The target was a bacterial sucrose-phosphatase C-terminal domain-containing protein.

Target sequence: MTTTNDTPSSDMDSRCREEVFELHRFFEDWFGGVLANWEDNFLRFSGVVAEDFEIISPAGKLSAREEILEGLESAHGTQSGEGMRIWIEDYRSRALSDDIQLVTFEEWQRVGGNTRVRLSTAILRRAPSTPNGVEWVRVHEVWLPDKSR

Starting minibinder sequence: MKKLRRAIRLLRFADSQLDDSPDASDEEVYAQYNNFLNFALKLLDEDGEPFPFENIKDEEDIDEVIDKVRDYFDDEEIDEIKSILKKFLEFKNQ

Predicted structure:
């Protein structure tokens, strides 16, 4: 390998894409109870959420890391038997720097015959010790009501 | 006691999700939120018996839930649980 790589932003794009898709597969399995309620399984989420993580919900509520960890941990298996599906559409990203990627994607959820869609903007940062080499720093979400239902 | 702590955390989570839903007045739209509430109410029961949120019709029903757990939470936590359940009840009755 040369000391120069012509696609450093393409490396972060691939890492972030893989993280977005894999983490949403985790959410589906976690809410659905496919994964056992073990600390090691939950680490797939808690281990990729940065210490400075914040999320803004569609209602405009700002939440920090600890609140989100507590909520998601408590929600294990709550959708078991509901046929819950979570998947990603329209993923896009671009580099803000060598170590920081801006991503947008649609998060689609289907539960009990109802479909809800969020459009999310996220900041992901290089973090070599995580499964995909990135961590979540910030998420801002809005509802897409025209696509929901 | 561990399940009671999980129950209040799940109610907090459901509350955060309800504020996020533009279509939360339709029972079909609320399927995910109702599942959070139903799970939390089951956790609040000593024997783990289901108590669907559908069966909460008024504040007296909320008071029955609170009476069962009052000794296990401090006053601030009790006020919080009551406030969350009232919020969902008001939303359901729209």

Every structure here was computed, and the effect of each substitution was inferred from those predictions rather than measured.

## Position 13

We begin with the mutant that had asparagine in place of the binder's Phe13. Assessed against the target, it was predicted to bind far less strongly than the template, which at this point was the starting design.

Phe13, in the binder's first helix, had rested against the target's Phe31, Gly71 and Ala75. Think of that surface: an aromatic ring beside two very small residues, with room for something broad and nonpolar. Asparagine is short and polar, so it probably left the patch poorly covered. The mutant could not be placed reliably on the target, and Phe13 stayed.

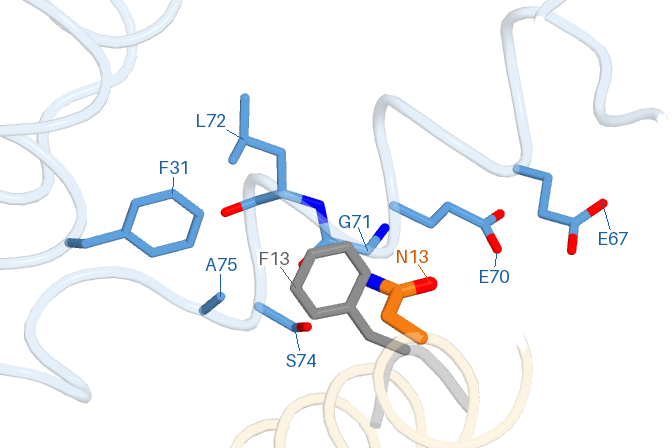
Asparagine (orange) in place of Phe13 (gray), with the mutant laid onto the template's pose near the target's Phe31, Gly71 and Ala75 (blue). Throughout, dashed lines are the polar contacts of just the one model drawn; the discussion ignores those that don't recur across predictions.

## Positions 20 and 35

Next came tyrosine in place of Asp20, together with glutamine in place of Asn35. Predicted binding went sharply down.

Asp20, in a binder loop, had only grazed the target's Ala59. Asn35, in the second helix, had hydrogen-bonded to the target's Gln79 and lain against both it and Glu82. Glutamine carries the same amide one carbon farther out, which may have spoiled that fit, but the bulky tyrosine could also have been responsible. The model gave no dependable arrangement to inspect, and both substitutions were dropped.

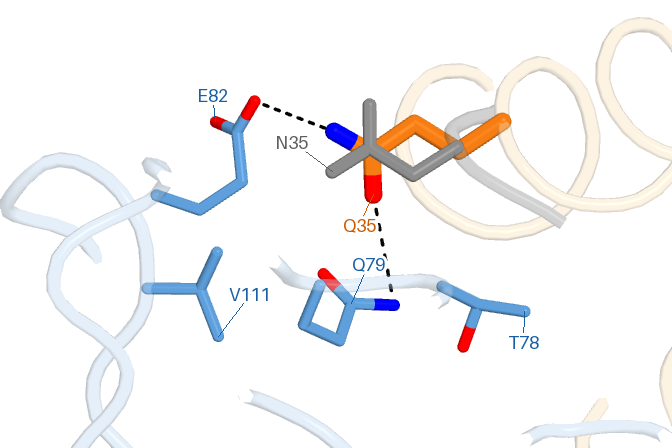
Glutamine in place of Asn35, beside the target's Thr78, Gln79 and Glu82.

## Position 39

When valine was introduced in place of Phe39, the modelled complex was much weaker.

Phe39 had reached from the second helix to the target's Thr78. Valine is also hydrophobic, but it is shorter and less comfortable in a helix, so hydrophobicity alone was apparently not enough. With valine, the binder's position became uncertain. The template kept its phenylalanine.

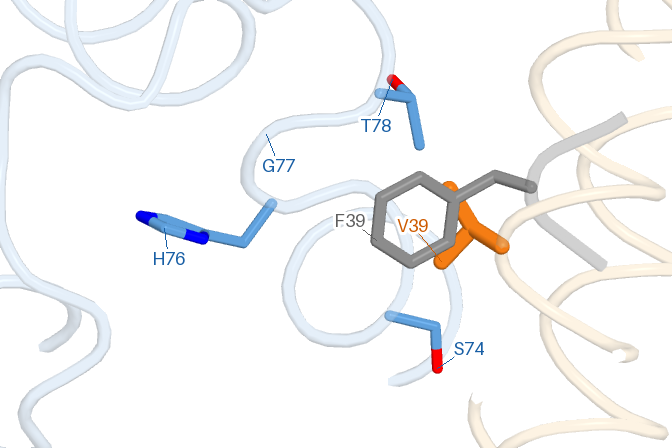
Valine in place of Phe39, near the target's Gly77 and Thr78.

## Positions 19 and 31

For this binder, valine in place of Asp19 plus lysine in place of Ala31 greatly hindered predicted binding.

Asp19 sat in a loop without any consistent target contact, while Ala31, in the second helix, touched the target's Val111. A long, charged lysine would plausibly suit that nonpolar neighbour poorly, and valine might have altered the loop. No trustworthy complex emerged, and the two effects could not be separated. Neither substitution was kept.

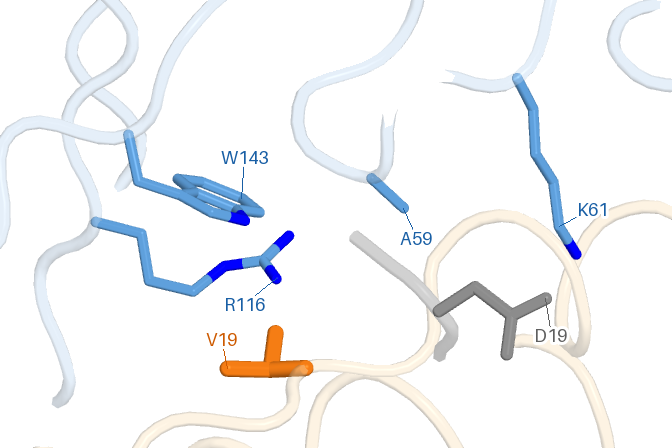
Valine in place of Asp19, with the mutant laid onto the template's pose near the target's Ala59, Lys61, Arg116 and Trp143.

## Positions 20 and 21

With serine in place of Asp20 and glycine in place of Ser21, binding was predicted to be far weaker.

Here the contacts offered little explanation. The only one these loop residues had made was Asp20's light touch on the target's Ala59, and neither new residue engaged the target consistently. Perhaps the aspartate had helped shape the loop, or glycine made it too flexible. The original loop remained.

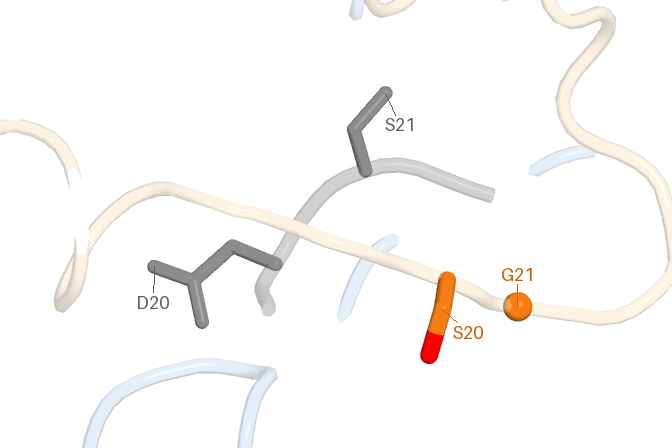
Serine in place of Asp20 and glycine in place of Ser21, with the old binder laid onto the new pose and no target residue near enough to draw.

## Position 33

Phenylalanine in place of Tyr33 was a large loss for predicted binding.

Notice how small the chemical change was: just a hydroxyl removed from the second helix. Tyr33 had brushed the target's Arg116 and Trp143, whereas phenylalanine made no lasting contact. The binder's Gln32 gained a hydrogen bond to the target's Gln109, but that did not compensate. The hydroxyl presumably mattered more than those faint contacts suggested, and tyrosine was retained.

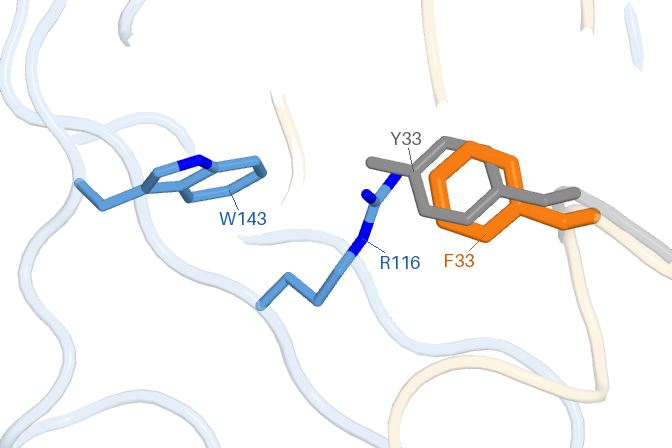
Phenylalanine in place of Tyr33, with the target's Arg116 and Trp143.

## Positions 10 and 28

Another mutant combined glutamine in place of Leu10 with leucine in place of Glu28. It was expected to bind the target much less strongly than the template.

Leu10, one helical turn from Phe13, had nestled against the target's Ser74, Ala75 and Thr78. Glu28, in the second helix, had only skimmed the target's Asn114. Putting a polar amide into Leu10's snug site was the more obvious suspect, but it was never tested alone, and the model found no convincing placement for the mutant. Both were set aside.

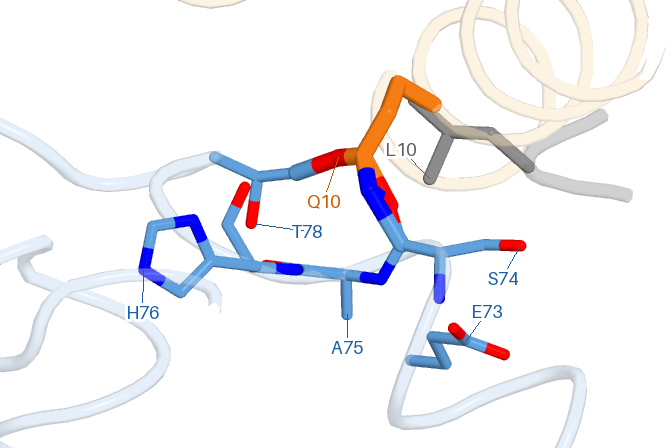
Glutamine in place of Leu10, near the target's Ser74, Ala75 and Thr78.

## Positions 32 and 34

Now take phenylalanine in place of Gln32, with glycine in place of Asn34. Computed binding went down.

Gln32 had hydrogen-bonded to the target's Arg116 and, through its backbone, to Gln79. Phenylalanine kept the backbone bond and spread across the target's Gln109, Val111, Asn114, Thr115 and Arg116, but its ring could not replace the side-chain bond. Position 34 made no regular target contact either way, though glycine could have loosened the second helix. Either might have been the cause, and the template was unchanged.

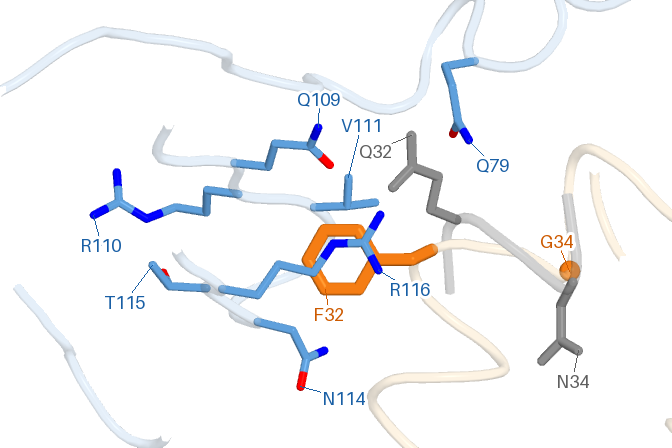
Phenylalanine in place of Gln32 and glycine in place of Asn34, with target residues including Gln79, Gln109, Val111 and Arg116.

## Position 4

When tyrosine went in place of Leu4, the predicted complex was tighter.

Neither side chain, near the start of the first helix, made steady contact with the target. The gains appeared elsewhere: the binder's Arg9 formed a salt bridge with the target's Glu70, the backbone of binder Gln17 hydrogen-bonded to target Trp143, and binder Gln32 bonded to target Gln109. Tyrosine may have subtly changed how the helices sat, although the contacts did not show how. This mutant became the template.

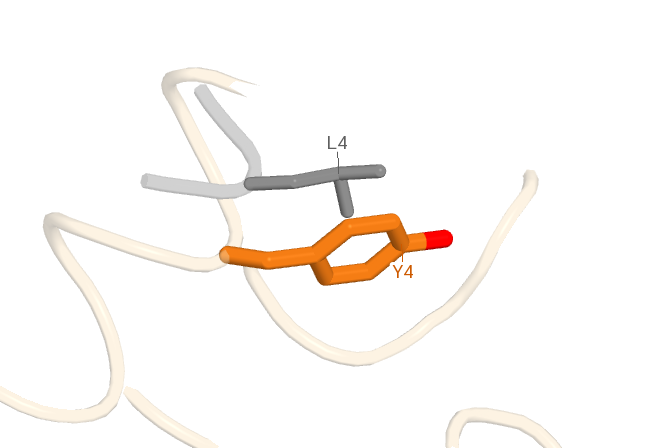
Tyrosine in place of Leu4, with no target residue close enough to be drawn.

## Position 36

In the Tyr4 template, threonine in place of Phe36 hindered modelled binding.

Phe36, in the second helix, had leaned on the target's Phe31 and Thr78. Threonine traded those contacts for a hydrogen bond to the target's Gln79. Nearby, the binder's Phe13 picked up target Leu72, and binder Asn35 bonded to target Glu82. But the first helix lost Arg9's salt bridge and the backbone bonds from Leu10 and Gln17 to the target's Ser74 and Trp143, respectively. A small polar residue probably filled this space too poorly to keep the binder seated as before. Threonine was not adopted.

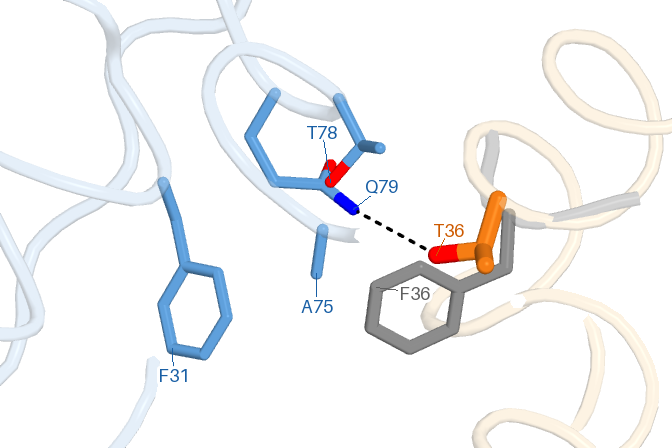
Threonine in place of Phe36, among the target's Phe31, Thr78 and Gln79.

## Position 32

After phenylalanine alone was put in place of Gln32, predicted binding was weaker.

The ring again covered a broad patch, from the target's Gln109 to Arg116, and the binder's Ala31 gained contact with target Asn114. However, position 32 lost its hydrogen bonds to the target's Gln79, Gln109 and Arg116, and backbone bonds from the binder's Ser16, Gln17 and Glu28 disappeared too. So phenylalanine was unfavorable even without glycine at 34. This largely polar patch seemed to value a hydrogen-bonding partner over extra coverage, and Gln32 stayed.

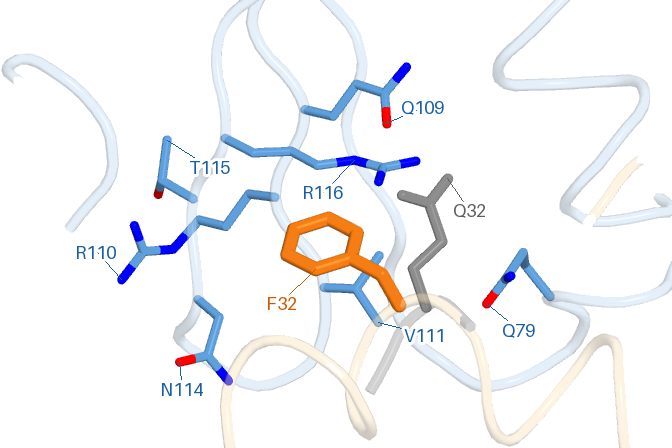
Phenylalanine in place of Gln32, beside the target's Gln79, Gln109, Val111 and Arg116.

## Position 17

Tyrosine in place of Gln17 was a major loss for computed binding.

From the first helix, Gln17 had hydrogen-bonded to the target's Arg118 and, through its backbone, to Trp143. Tyrosine can form hydrogen bonds too, but its hydroxyl sits at the end of a large, rigid ring that probably could not reproduce the amide's geometry. The model could not settle on a complex, and glutamine was kept.

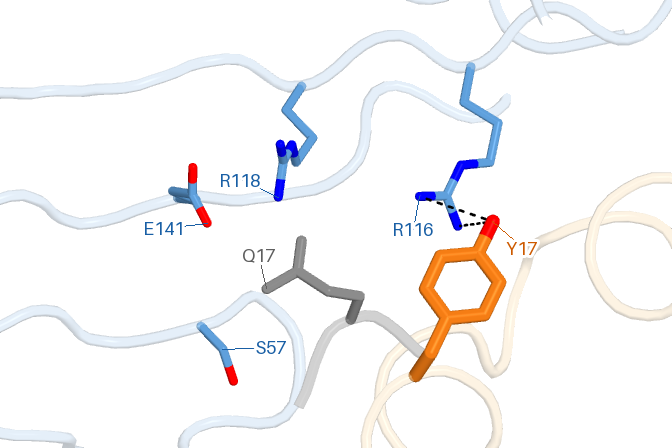
Tyrosine in place of Gln17, near the target's Ser57, Arg116, Arg118 and Glu141.

## Position 36 again

The mutant with methionine in place of Phe36 was predicted to bind about as strongly as the template.

Methionine only brushed the target's Thr78 and Gln79, giving up the ring's contact with Phe31. The binder's Glu28 lost its backbone bond to target Asn114, and binder Tyr33 lost the hydrogen bond and close contact it had in this template with target Arg116. Those losses did not account for the level outcome. Set beside threonine, the result suggested that a sizeable nonpolar side chain mattered more than a ring. With no clear gain, the template stood.

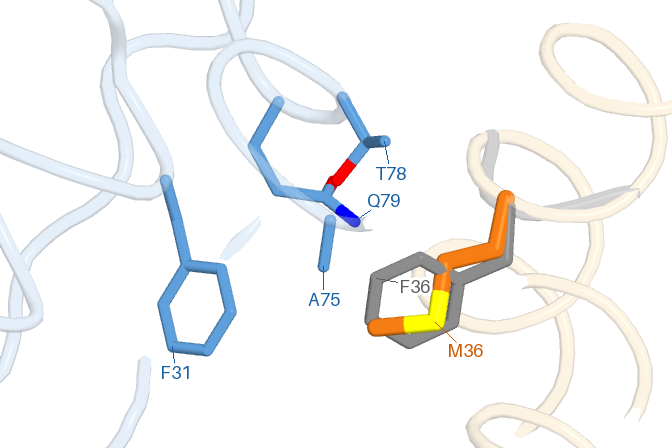
Methionine in place of Phe36, with the target's Phe31, Thr78 and Gln79.

## Position 35

Consider lysine in place of Asn35. Predicted binding fell steeply.

Lysine did form a salt bridge with the target's Glu82. But Asn35's hydrogen bond and close fit with the target's Gln79 were gone, as was the bond from the binder's Gln32 backbone to that same residue. Holding Gln79 seemed to be worth more than a new charge pair. The earlier mutant with glutamine here was consistent with a need for a short side chain, though it had carried a second substitution. Asn35 remained.

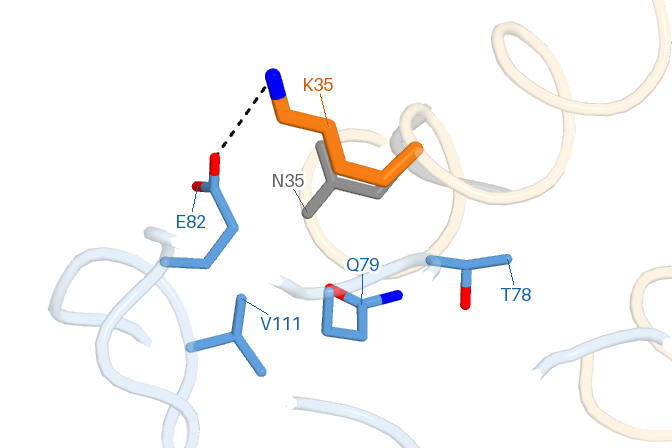
Lysine in place of Asn35, beside the target's Gln79 and Glu82.

## Positions 29 and 36

For this binder, alanine in place of Val29 together with methionine in place of Phe36 helped predicted binding.

Val29, in the second helix, had made only glancing contact with the target's Asn114, Arg116 and Arg149. Alanine settled against Arg116. Methionine again touched the target's Thr78 and Gln79 lightly, and the binder's Asp19 lost a contact with target Trp143. Because methionine alone had been about neutral in the same template, the gain pointed to alanine, at least in this combination. Its smaller, helix-friendly side chain may have allowed a closer fit against Arg116. Both substitutions were carried forward.

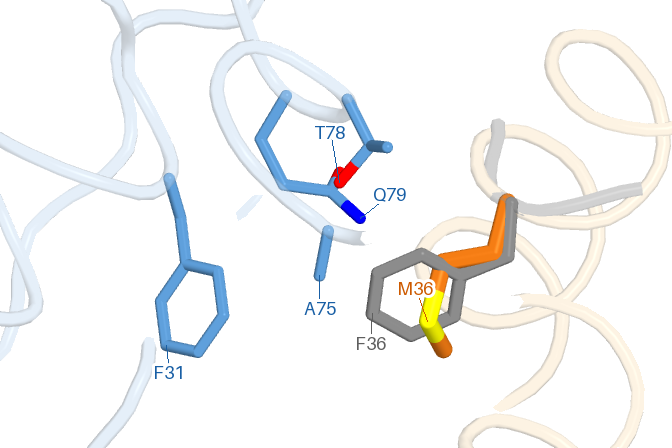
Methionine in place of Phe36, near the target's Phe31, Ala75, Thr78 and Gln79.

## The resulting design

That mutant was the best overall, with tyrosine in place of Leu4, alanine in place of Val29 and methionine in place of Phe36. It was predicted to bind far better than the starting design, with a confidently modelled interface.

Final sequence: MKKYRRAIRLLRFADSQLDDSPDASDEEAYAQYNNMLNFALKLLDEDGEPFPFENIKDEEDIDEVIDKVRDYFDDEEIDEIKSILKKFLEFKNQ

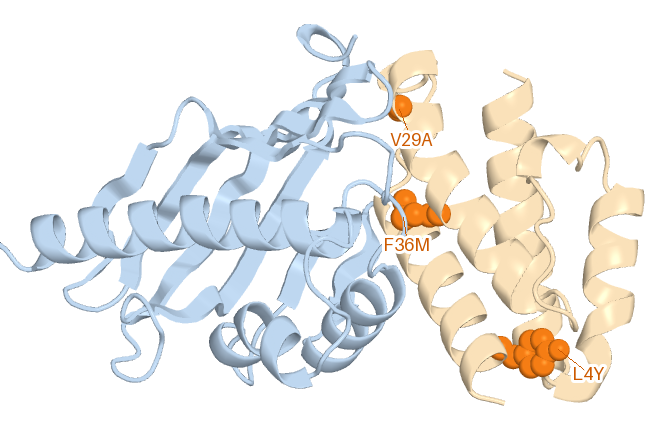
The whole final complex, with the target in pale blue, the binder in pale orange and the side chains that differ from the start as orange spheres.

So what did this target want? The predictions favored nonpolar cover over its Phe31, Gly71, Ser74, Ala75 and Thr78, supplied by the binder's Leu10, Phe13 and Phe39. Binder position 36 accepted either phenylalanine or methionine.

Around that cover, they favored well-fitted amides: binder Gln17 for target Arg118, Gln32 for target Gln109 and Gln79, and Asn35 also for Gln79. The target's Arg116 suited a small alanine at binder position 29 and a hydrogen-bonding tyrosine at 33. In the final model, the binder's Arg6 also bonded to the backbone of target Ser74 and His76, Arg9 paired with target Glu70, and Ser16 bonded to target Ser57 and Ala59, though none of those three was varied.

The predictions disfavored small or polar replacements for the binder's phenylalanines, aromatic rings at 17 or 32, lysine at 35, and removing the hydroxyl at 33. They also favored keeping the loop at 20 and 21 intact and having tyrosine at 4, so even positions with little or no target contact deserved care.